Interviewer: What is the starting design, and how does it sit on its target? Here are the sequences.

The target, a bacterial ABM domain-containing protein: MAVFAIFTYEVKPGRLNDFMAKLGEAASPKFNSEIMPQSVRLFRNTVPGPDTDSLILVIEYADMAAYGARTAFENQNSEWKQLFSSQPDSPEILRSVQLLTEFTP

The starting antibody Fv: VH: QVQLVQSGAEVKKPGASVKVSCKGSGYTFTDYLIHWVRQAPGQRLEWIGEILPKTGETKYNQKFKGRVTLTVDISASTAYMELSSLRSEDTAVYYCARESLGALVQDEIWGQGTLVTVSS VL: DVVMTQSPLSLPVTPGEPASISCRSSQSITKYFGFSLLNWYLQKPGQSPQLLIYGGSNRASGVPDRFSGSGSGTDFTLKISRVEAEDVGVYYCMQRKGVTVTFGQGTKVEIK

Here is the predicted structure of the unmutated complex.
């Protein structure tokens, strides 16, 4: 059963290019692991409201085991952790993280 | 004017080592990953490994079982591939190539290739 | 290792006609921002390989519009809408799932 990790970001004023550069580095082959996600997609929230213009990163994994294996790699990789560590000068603010499976009643 | 220029052809005996150089020019050497790929006569391209010049970090094709060593000299803008314990099946053209560090934009450039011949 | 299988292995073509090359992977290829981590290369006779398509569908700089890449998951296609004489050579797909890079067998395109 596919698993979806949903990251909701607010990008600081004037910092979109810096955030896109961070995402580009994260997609670098140097961060490849034996188990990779199926896809990584980026959306912009366009509906008027409190979350207008937030960026939504959606990562699809084949199953929970794939999510666990990739996350374990990320937690053990110091360069990855440094890339995503929250700093005062970071271009983004992580607002929420969700881990979802499709609901089929 | 971006280019990768490799060292000249080599003839080696079985059991020897070879070290191929790859000099980059016309770009910032540390902004790109360096791959090494070989092609035996009439065969497909085969990946040997990669090095990130900025950190020296390497990844290798397991097939080579530690026979390959990738290094860089940043001050000379040069990458090196050393292959040891040579066998006749290591006869191939050896290429270096640079790869952009991001997945979204790619301006990959290949060297001209270095023929390594291993014969008794 | 991820095995890449190309078909056909030999493709005689008539100039001005379309050509299509298939590449199938033994495992699903990761897709980043709509781009699969799959490249296409052309190696012209006596030359180094050159990048044609990256990310499954993006043309490299200087590559003519007649070249297009498509596909996702395990099945990928390179199309040449109108073959020209300078398009002869061997075409390779290449994947980068996980830490290992692998190439297809190559498809030799030649004028008949």
């Amino acid at each position: 059963m596919a698993v979806f990790a949903i990251f909701t970001y607010e990008v600081k004023p004037g910092r979109l290019n810096d955030f896109m550069a961070k995402l580009g580095e994260a997609a670098s082959p140097k961060f490849n692991s034996e188990i990779m996600p199926q896809s990584v997609r980026l959306f912009r929230n366009t509906v008027p409201g409190p979350d207008t213009d937030s960026l939504i990163l959606v990562i699809e994994y084949a199953d929970m085991a794939a999510y666990g294996a990739r996350t374990a790699f990320e937690n053990q990789n110091s360069e990855w952790k440094q890339l995503f560590s929250s700093q005062p000068d970071s271009p983004e603010i992580l607002r929420s993280v969700q881990l979802l499976t499709e609901f089929t009643p | 004017q971006v280019q990768l220029v490799q060292s000249g052809a080599e003839v080696k005996k079985p059991g020897a080592s070879v070290k191929v150089s790859c000099k980059g020019s016309g770009y910032t050497f540390t902004d790109y990953l360096i791959h090494w790929v070989r092609q035996a006569p009439g065969q497909r391209l085969e990946w040997i490994g990669e090095i990130l010049p900025k950190t020296g970090e390497t990844k290798y094709n397991q097939k080579f079982k530690g026979r390959v060593t990738l290094t860089v000299d940043i001050s000379a803008s040069t990458a090196y591939m050393e292959l040891s314990s040579l066998r006749s099946e290591d006869t191939a053209v050896y290429y270096c190539a640079r790869e952009s560090l991001g997945a979204l934009v790619q301006d990959e450039i290949w060297g001209q290739g270095t023929l390594v011949t291993v014969s008794s | 290792d991820v095995v890449m299988t190309q078909s056909p292995l030999s493709l005689p073509v008539t100039p001005g006609e379309p050509a299509s090359i298939s590449c199938r992977s033994s495992q699903s290829i990761t897709k980043y921002f709509g781009f699969s981590l799959l490249n296409w290369y052309l190696q012209k006779p006596g030359q180094s390989p050159q990048l044609l398509i990256y990310g499954g569908s993006n043309r490299a700089s200087g590559v003519p519009d007649r070249f297009s890449g498509s596909g996702s998951g395990t099945d990928f296609t390179l199309k040449i809408s109108r073959v020209e004489a300078e398009d002869v050579g061997v075409y390779y797909c290449m994947q980068r799932k996980g830490v290992t890079v692998t190439f297809g067998q190559g498809t030799k395109v030649e004028i008949k």

Designer: The structures, like every verdict on whether binding rises, falls or holds, are computed rather than measured. Numbering runs sequentially along each chain, without an antibody scheme.

CDR-L1 lies along a target strand. Light-chain Lys31 and Phe33 hydrogen-bond to its backbone, and the Phe33 ring rests among target Leu23, Val40, Leu42 and Leu57. CDR-H3 meets the end of a target helix around Ala27 and Ser28, while CDR-H2 and CDR-L3 engage the loop that follows.

Interviewer: What does light-chain G98A do in CDR-L3?

Designer: It is predicted to be damaging, so glycine stays. Its backbone hydrogen-bonds to target Asn32, whereas the alanine design cannot be placed reliably. The loop may need glycine's flexibility, but that is conjecture.

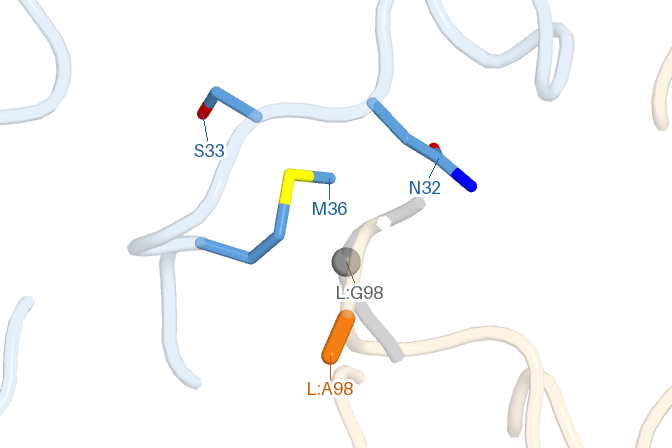
Light-chain G98A, with the old side chain gray, the new one orange, and target Asn32, Ser33 and Met36 blue. Only one of the repeated predictions is pictured each time, with dashes for its possible hydrogen bonds; the text counts only contacts that most of the models share.

Interviewer: And light-chain T30A, in CDR-L1?

Designer: The predicted effect is strongly positive, making this the best design so far. Threonine's hydrogen bond to the target Pro37 backbone gives way to alanine resting against target Gln38. Light-chain Tyr32 now bonds to that backbone and contacts target Pro37 and Ser39. Some contacts of CDR-H3 and light-chain Ser28 are lost, but the smaller residue may let the tyrosine settle more favorably. Ala30 carries forward.

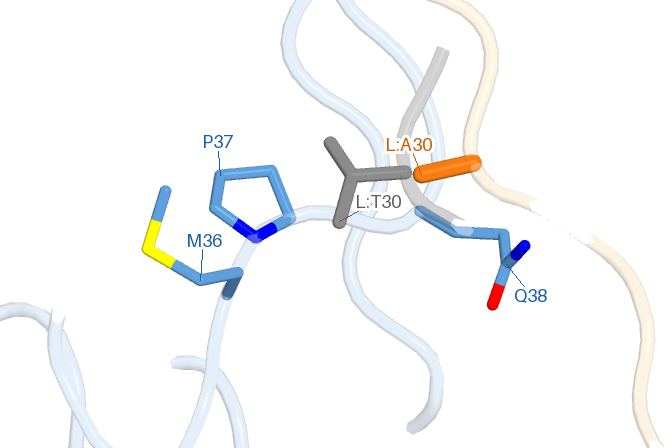
Light-chain T30A beside target Met36, Pro37 and Gln38.

Interviewer: What about light-chain Y32F in the same loop?

Designer: It is predicted to be deleterious. The ring still meets target Met36, Ser39 and Val40, but loses both its packing and its hydrogen bond with Pro37. That suggests the hydroxyl matters, and tyrosine stays.

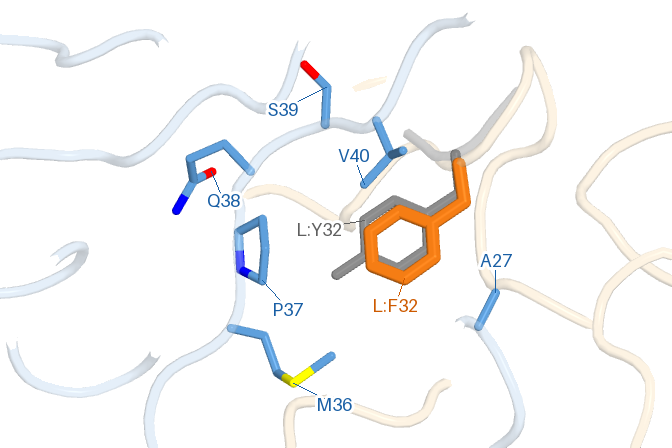
Light-chain Y32F with target Met36, Pro37, Ser39 and Val40.

Interviewer: And light-chain Y32N?

Designer: This is predicted to be severely damaging and is dropped. No dependable model of the complex emerges. Asparagine is polar but probably too small to replace a ring spanning target Met36 to Val40.

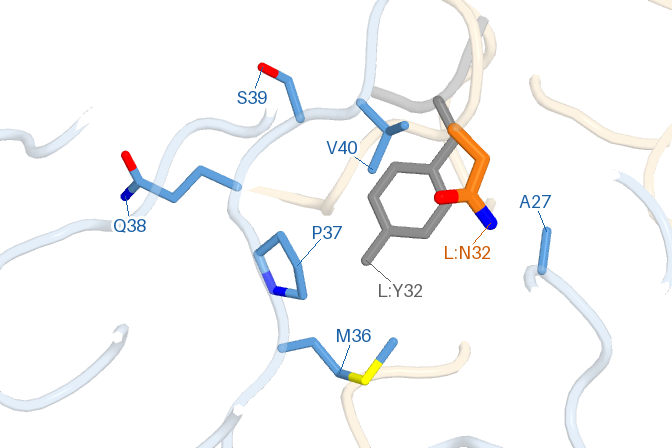
Light-chain Y32N with the target stretch from Met36 to Val40.

Interviewer: How does light-chain R96W fare in CDR-L3?

Designer: The predicted effect is negative. Arginine only grazes target Asn32 in the best design so far, while tryptophan lies against target Pro29. The contacts don't explain the decline.

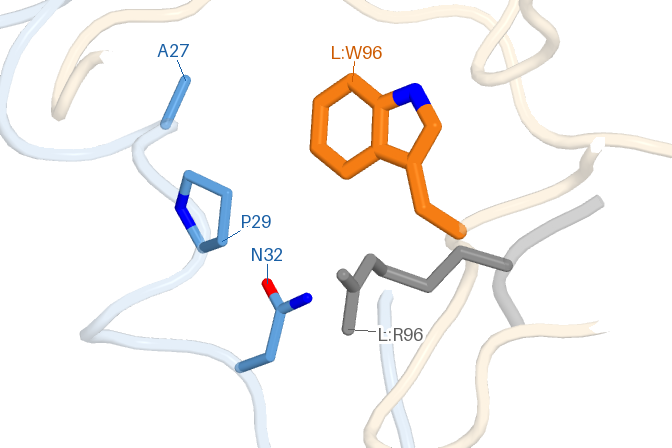
Light-chain R96W near target Ala27, Pro29 and Asn32.

Interviewer: What about reversing the charge with light-chain R96E?

Designer: That is also predicted to be deleterious. Glutamate hydrogen-bonds to target Asn32, and heavy-chain Glu99 gains contact with target Pro29. Both replacements add contacts yet remove a positive charge, so the charge may matter. Arginine stays.

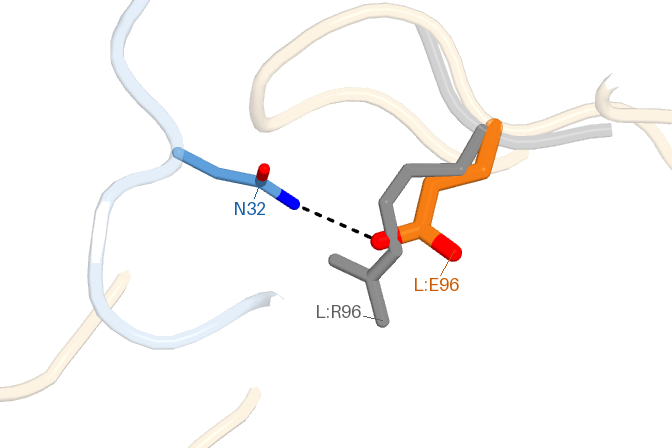
Light-chain R96E beside target Asn32.

Interviewer: What happens with light-chain F33W in CDR-L1?

Designer: It is predicted to be highly damaging, so phenylalanine remains. Tryptophan keeps the backbone bond to target Val40 and reaches Leu23 and Ala27, but loses Leu57. Light-chain Ala30 also parts from target Gln38, and light-chain Tyr32 loses packing against target Met36 and Pro37. The larger ring seems to unseat its neighbors.

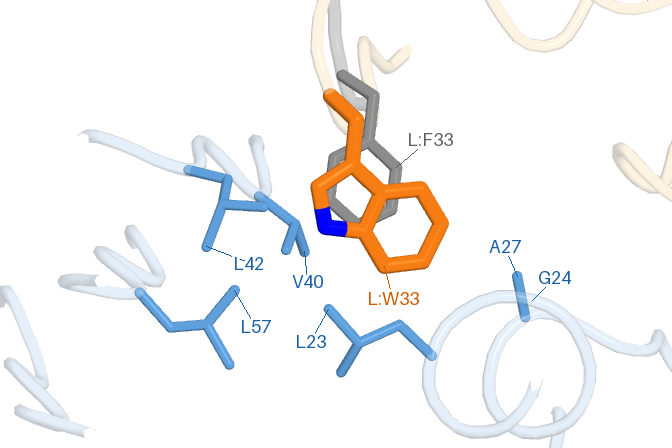
Light-chain F33W among target Leu23, Ala27, Val40, Leu42 and Leu57.

Interviewer: And heavy-chain L52I with heavy-chain D107K?

Designer: The pair is predicted to be neutral and is not kept. In CDR-H2, isoleucine meets target Lys30 as the similarly sized leucine does. In CDR-H3, neither aspartate nor lysine at 107 makes lasting contact with the target, which may be why the charge reversal is tolerated.

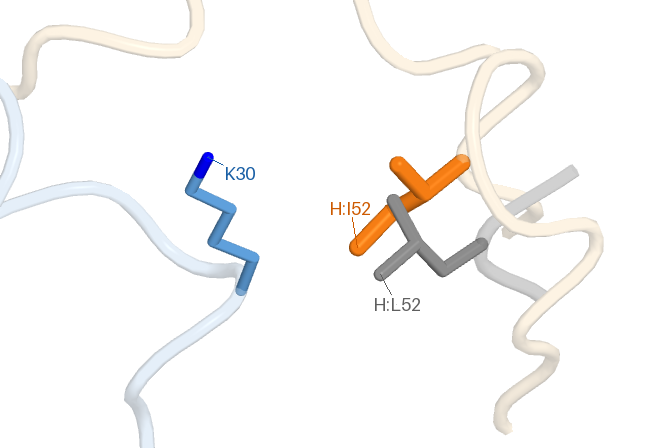
Heavy-chain L52I beside target Lys30.

Interviewer: What about heavy-chain G102N and L104F, both in CDR-H3?

Designer: Together they are predicted to be highly advantageous, and both enter the best design so far. Glycine only skims the target, and leucine has no consistent contact. Now asparagine hydrogen-bonds to the target Ala21 backbone and leans on Gly24, while phenylalanine covers target Met20, Leu23 and Gly24. Heavy-chain Ala103 gains a backbone bond to target Gly24, and heavy-chain Glu99 and Leu101 meet target Pro29 and Lys30, respectively.

Having no side chain, the helix's glycine plausibly lets the loop approach closely, with a ring suiting the hydrophobic residues beside it. The credit belongs to the pair.

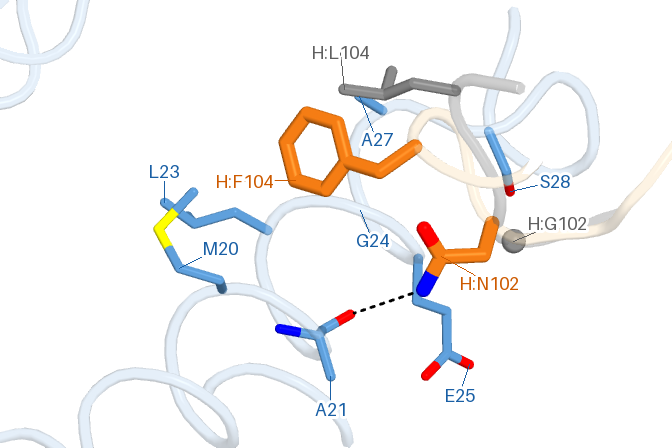
Heavy-chain G102N and L104F with target Met20, Ala21, Leu23 and Gly24.

Interviewer: How does light-chain I29V compare?

Designer: It is predicted to be tolerated, with essentially no change, so the best design so far stands. This CDR-L1 isoleucine has no persistent target contact. With valine, the backbone hydrogen-bonds to target Gln38, to no evident benefit.

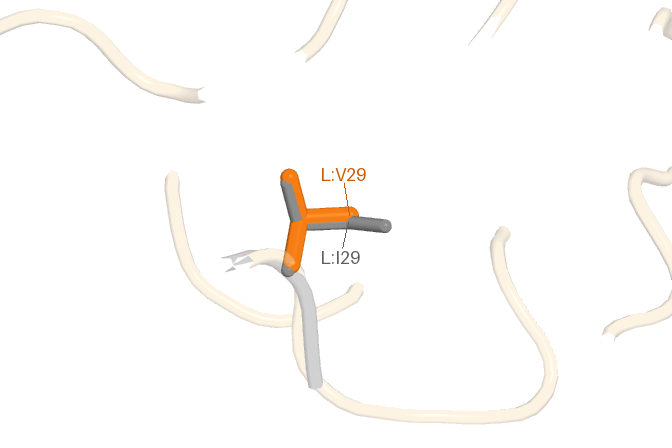
A close-up of light-chain I29V.

Interviewer: And heavy-chain E99K with N102S, in CDR-H3?

Designer: Their predicted effect is negative, and neither is kept. Lysine contacts target Pro29 as glutamate does. Serine loses asparagine's bond to target Ala21 and only brushes Gly24 and Ser28. It may be too short, though the charge reversal could also contribute.

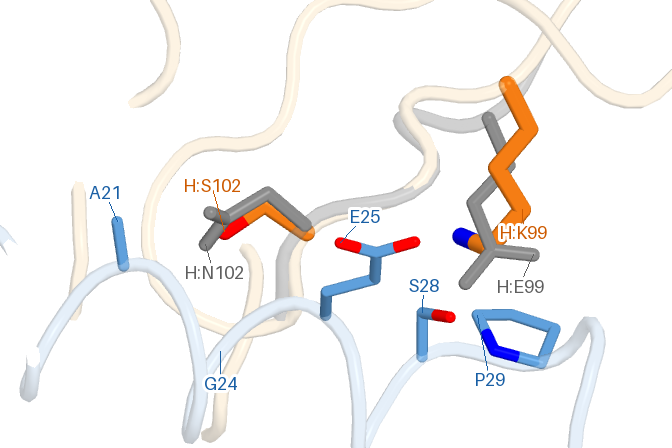
Heavy-chain E99K and N102S with target Ala21, Gly24, Ser28 and Pro29.

Interviewer: What about light-chain Y32R together with light-chain R96L?

Designer: This design is predicted to be strongly deleterious and is set aside. Arginine at 32 hydrogen-bonds to target Asn32 and the Ala27 backbone, abandoning tyrosine's contacts from Met36 to Val40. Leucine at 96 stays marginal to the interface. Losing the ring is a plausible cost, but both positions fare poorly with other replacements.

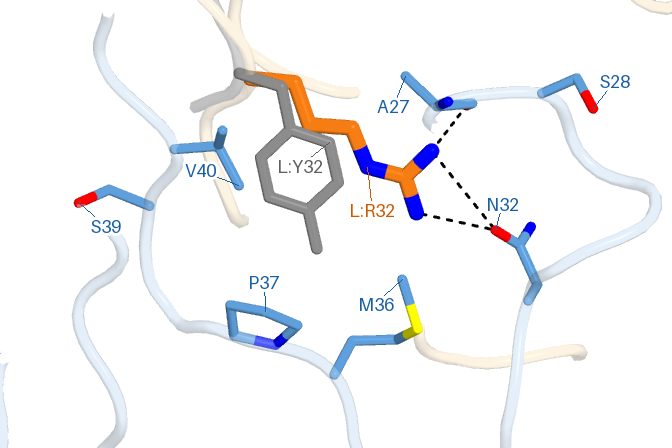
Light-chain Y32R with target Ala27, Asn32, Met36, Pro37 and Val40.

Interviewer: How do heavy-chain S100R and F104R fare in CDR-H3?

Designer: They are predicted to be damaging and are not retained. Position 100 hardly reaches target Pro29 either way. Arginine at 104 only skirts the helix patch that phenylalanine covers. Heavy-chain Asn102 loses its packing against target Gly24, and heavy-chain Ala103 and Lys59 lose hydrogen bonds to target Gly24 and Pro29, respectively. A charge probably suits this nonpolar patch poorly, although neither mutation is isolated.

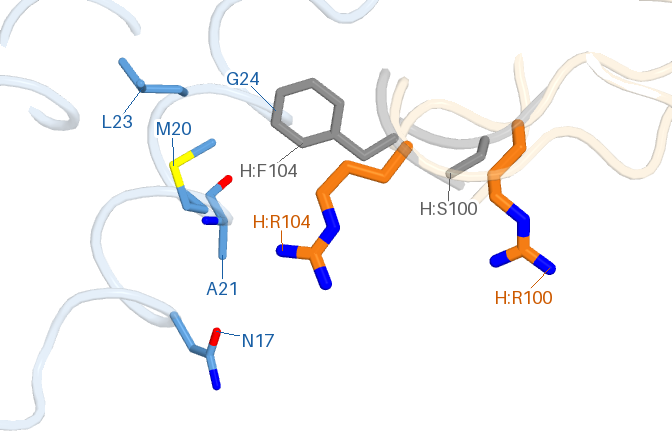
Heavy-chain S100R and F104R with target Met20, Leu23 and Gly24.

Interviewer: And heavy-chain N102D with A103E?

Designer: The predicted effect is negative, leaving the best design so far unchanged. Glutamate keeps alanine's backbone bond to target Gly24 and its contact with Ala27, but aspartate loses the bond to target Ala21. Unlike asparagine, its side chain cannot donate a hydrogen bond to a backbone carbonyl. Nearby target Glu25 may also repel the added acids.

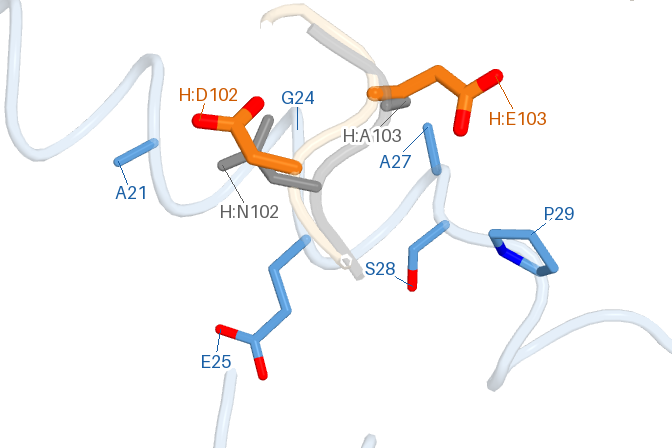
Heavy-chain N102D and A103E with target Ala21, Gly24, Glu25 and Ala27.

Interviewer: What about heavy-chain F104Y with light-chain V99Y?

Designer: The combination is predicted to be very damaging and is dropped. Tyrosine at 104 meets the same helix residues as phenylalanine, and the CDR-L3 tyrosine adds target Glu34 to valine's Asn32 and Ser33. However, heavy-chain Lys59 loses its bonds to the target Pro29 and Asn32 backbone, and light-chain Tyr32 loses packing against target Pro37. Extra bulk may shift the interface, or the hydroxyl at 104 may be costly to bury. Either mutation could be responsible.

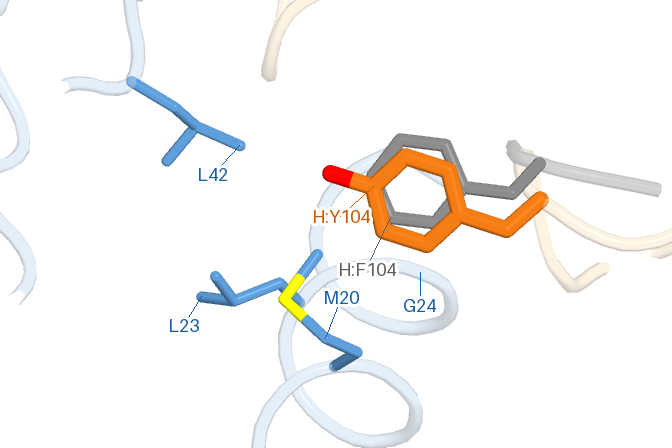
Heavy-chain F104Y with target Met20, Leu23, Gly24 and Leu42.

Interviewer: And heavy-chain A103M with light-chain I29V?

Designer: This pair is predicted to be beneficial and gives the best design so far. Methionine preserves alanine's backbone bond to target Gly24 and its contacts with Gly24 and Ala27. The valine backbone bonds to target Gln38, as does light-chain Ser28 once again. Since I29V alone is neutral, methionine probably drives the gain, perhaps by covering the small helix residues more fully, though the two may cooperate.

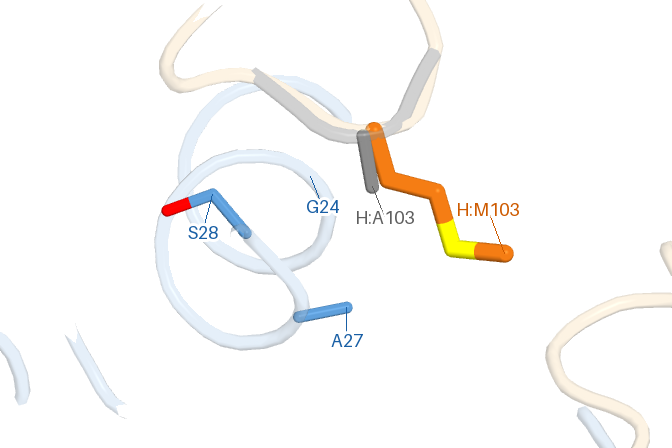
Heavy-chain A103M beside target Gly24, Ala27 and Ser28.

Interviewer: Which design comes out best overall?

Designer: The one combining light-chain I29V and T30A with heavy-chain G102N, A103M and L104F. It is predicted to bind far better than the start, with a confidently modelled interface.

Its sequence: VH: QVQLVQSGAEVKKPGASVKVSCKGSGYTFTDYLIHWVRQAPGQRLEWIGEILPKTGETKYNQKFKGRVTLTVDISASTAYMELSSLRSEDTAVYYCARESLNMFVQDEIWGQGTLVTVSS VL: DVVMTQSPLSLPVTPGEPASISCRSSQSVAKYFGFSLLNWYLQKPGQSPQLLIYGGSNRASGVPDRFSGSGSGTDFTLKISRVEAEDVGVYYCMQRKGVTVTFGQGTKVEIK

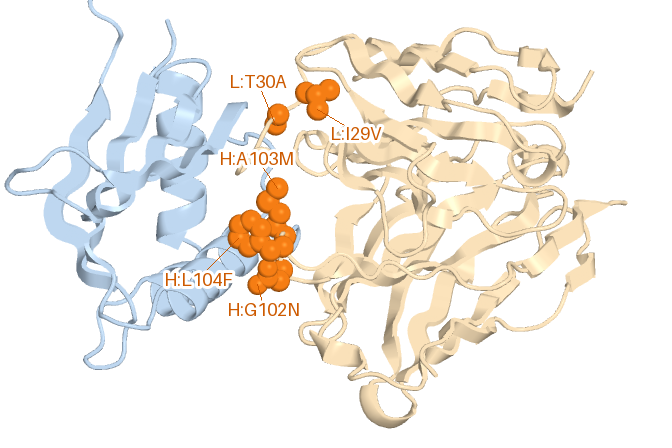
The whole final complex, with the target pale blue, the binder pale orange and side chains that differ from the start as orange spheres.

Interviewer: So what does this target want from a binder?

Designer: The predictions favor holding its strand and helix together. Along the strand, that means backbone pairing by light-chain Lys31 and Phe33, a small alanine at light-chain 30, tyrosine's ring and hydroxyl at 32, and phenylalanine rather than tryptophan at 33.

On the helix, they favor a neutral hydrogen-bond donor with asparagine's reach at heavy-chain 102, methionine at 103 and a nonpolar ring at 104, though that evidence comes from paired mutations. At the target's connecting loop, they favor keeping light-chain Arg96 and Gly98 and the hydrogen bonds of heavy-chain Lys59.

They argue against charges at heavy-chain 102 to 104, and against bulk that gains a local contact while loosening others.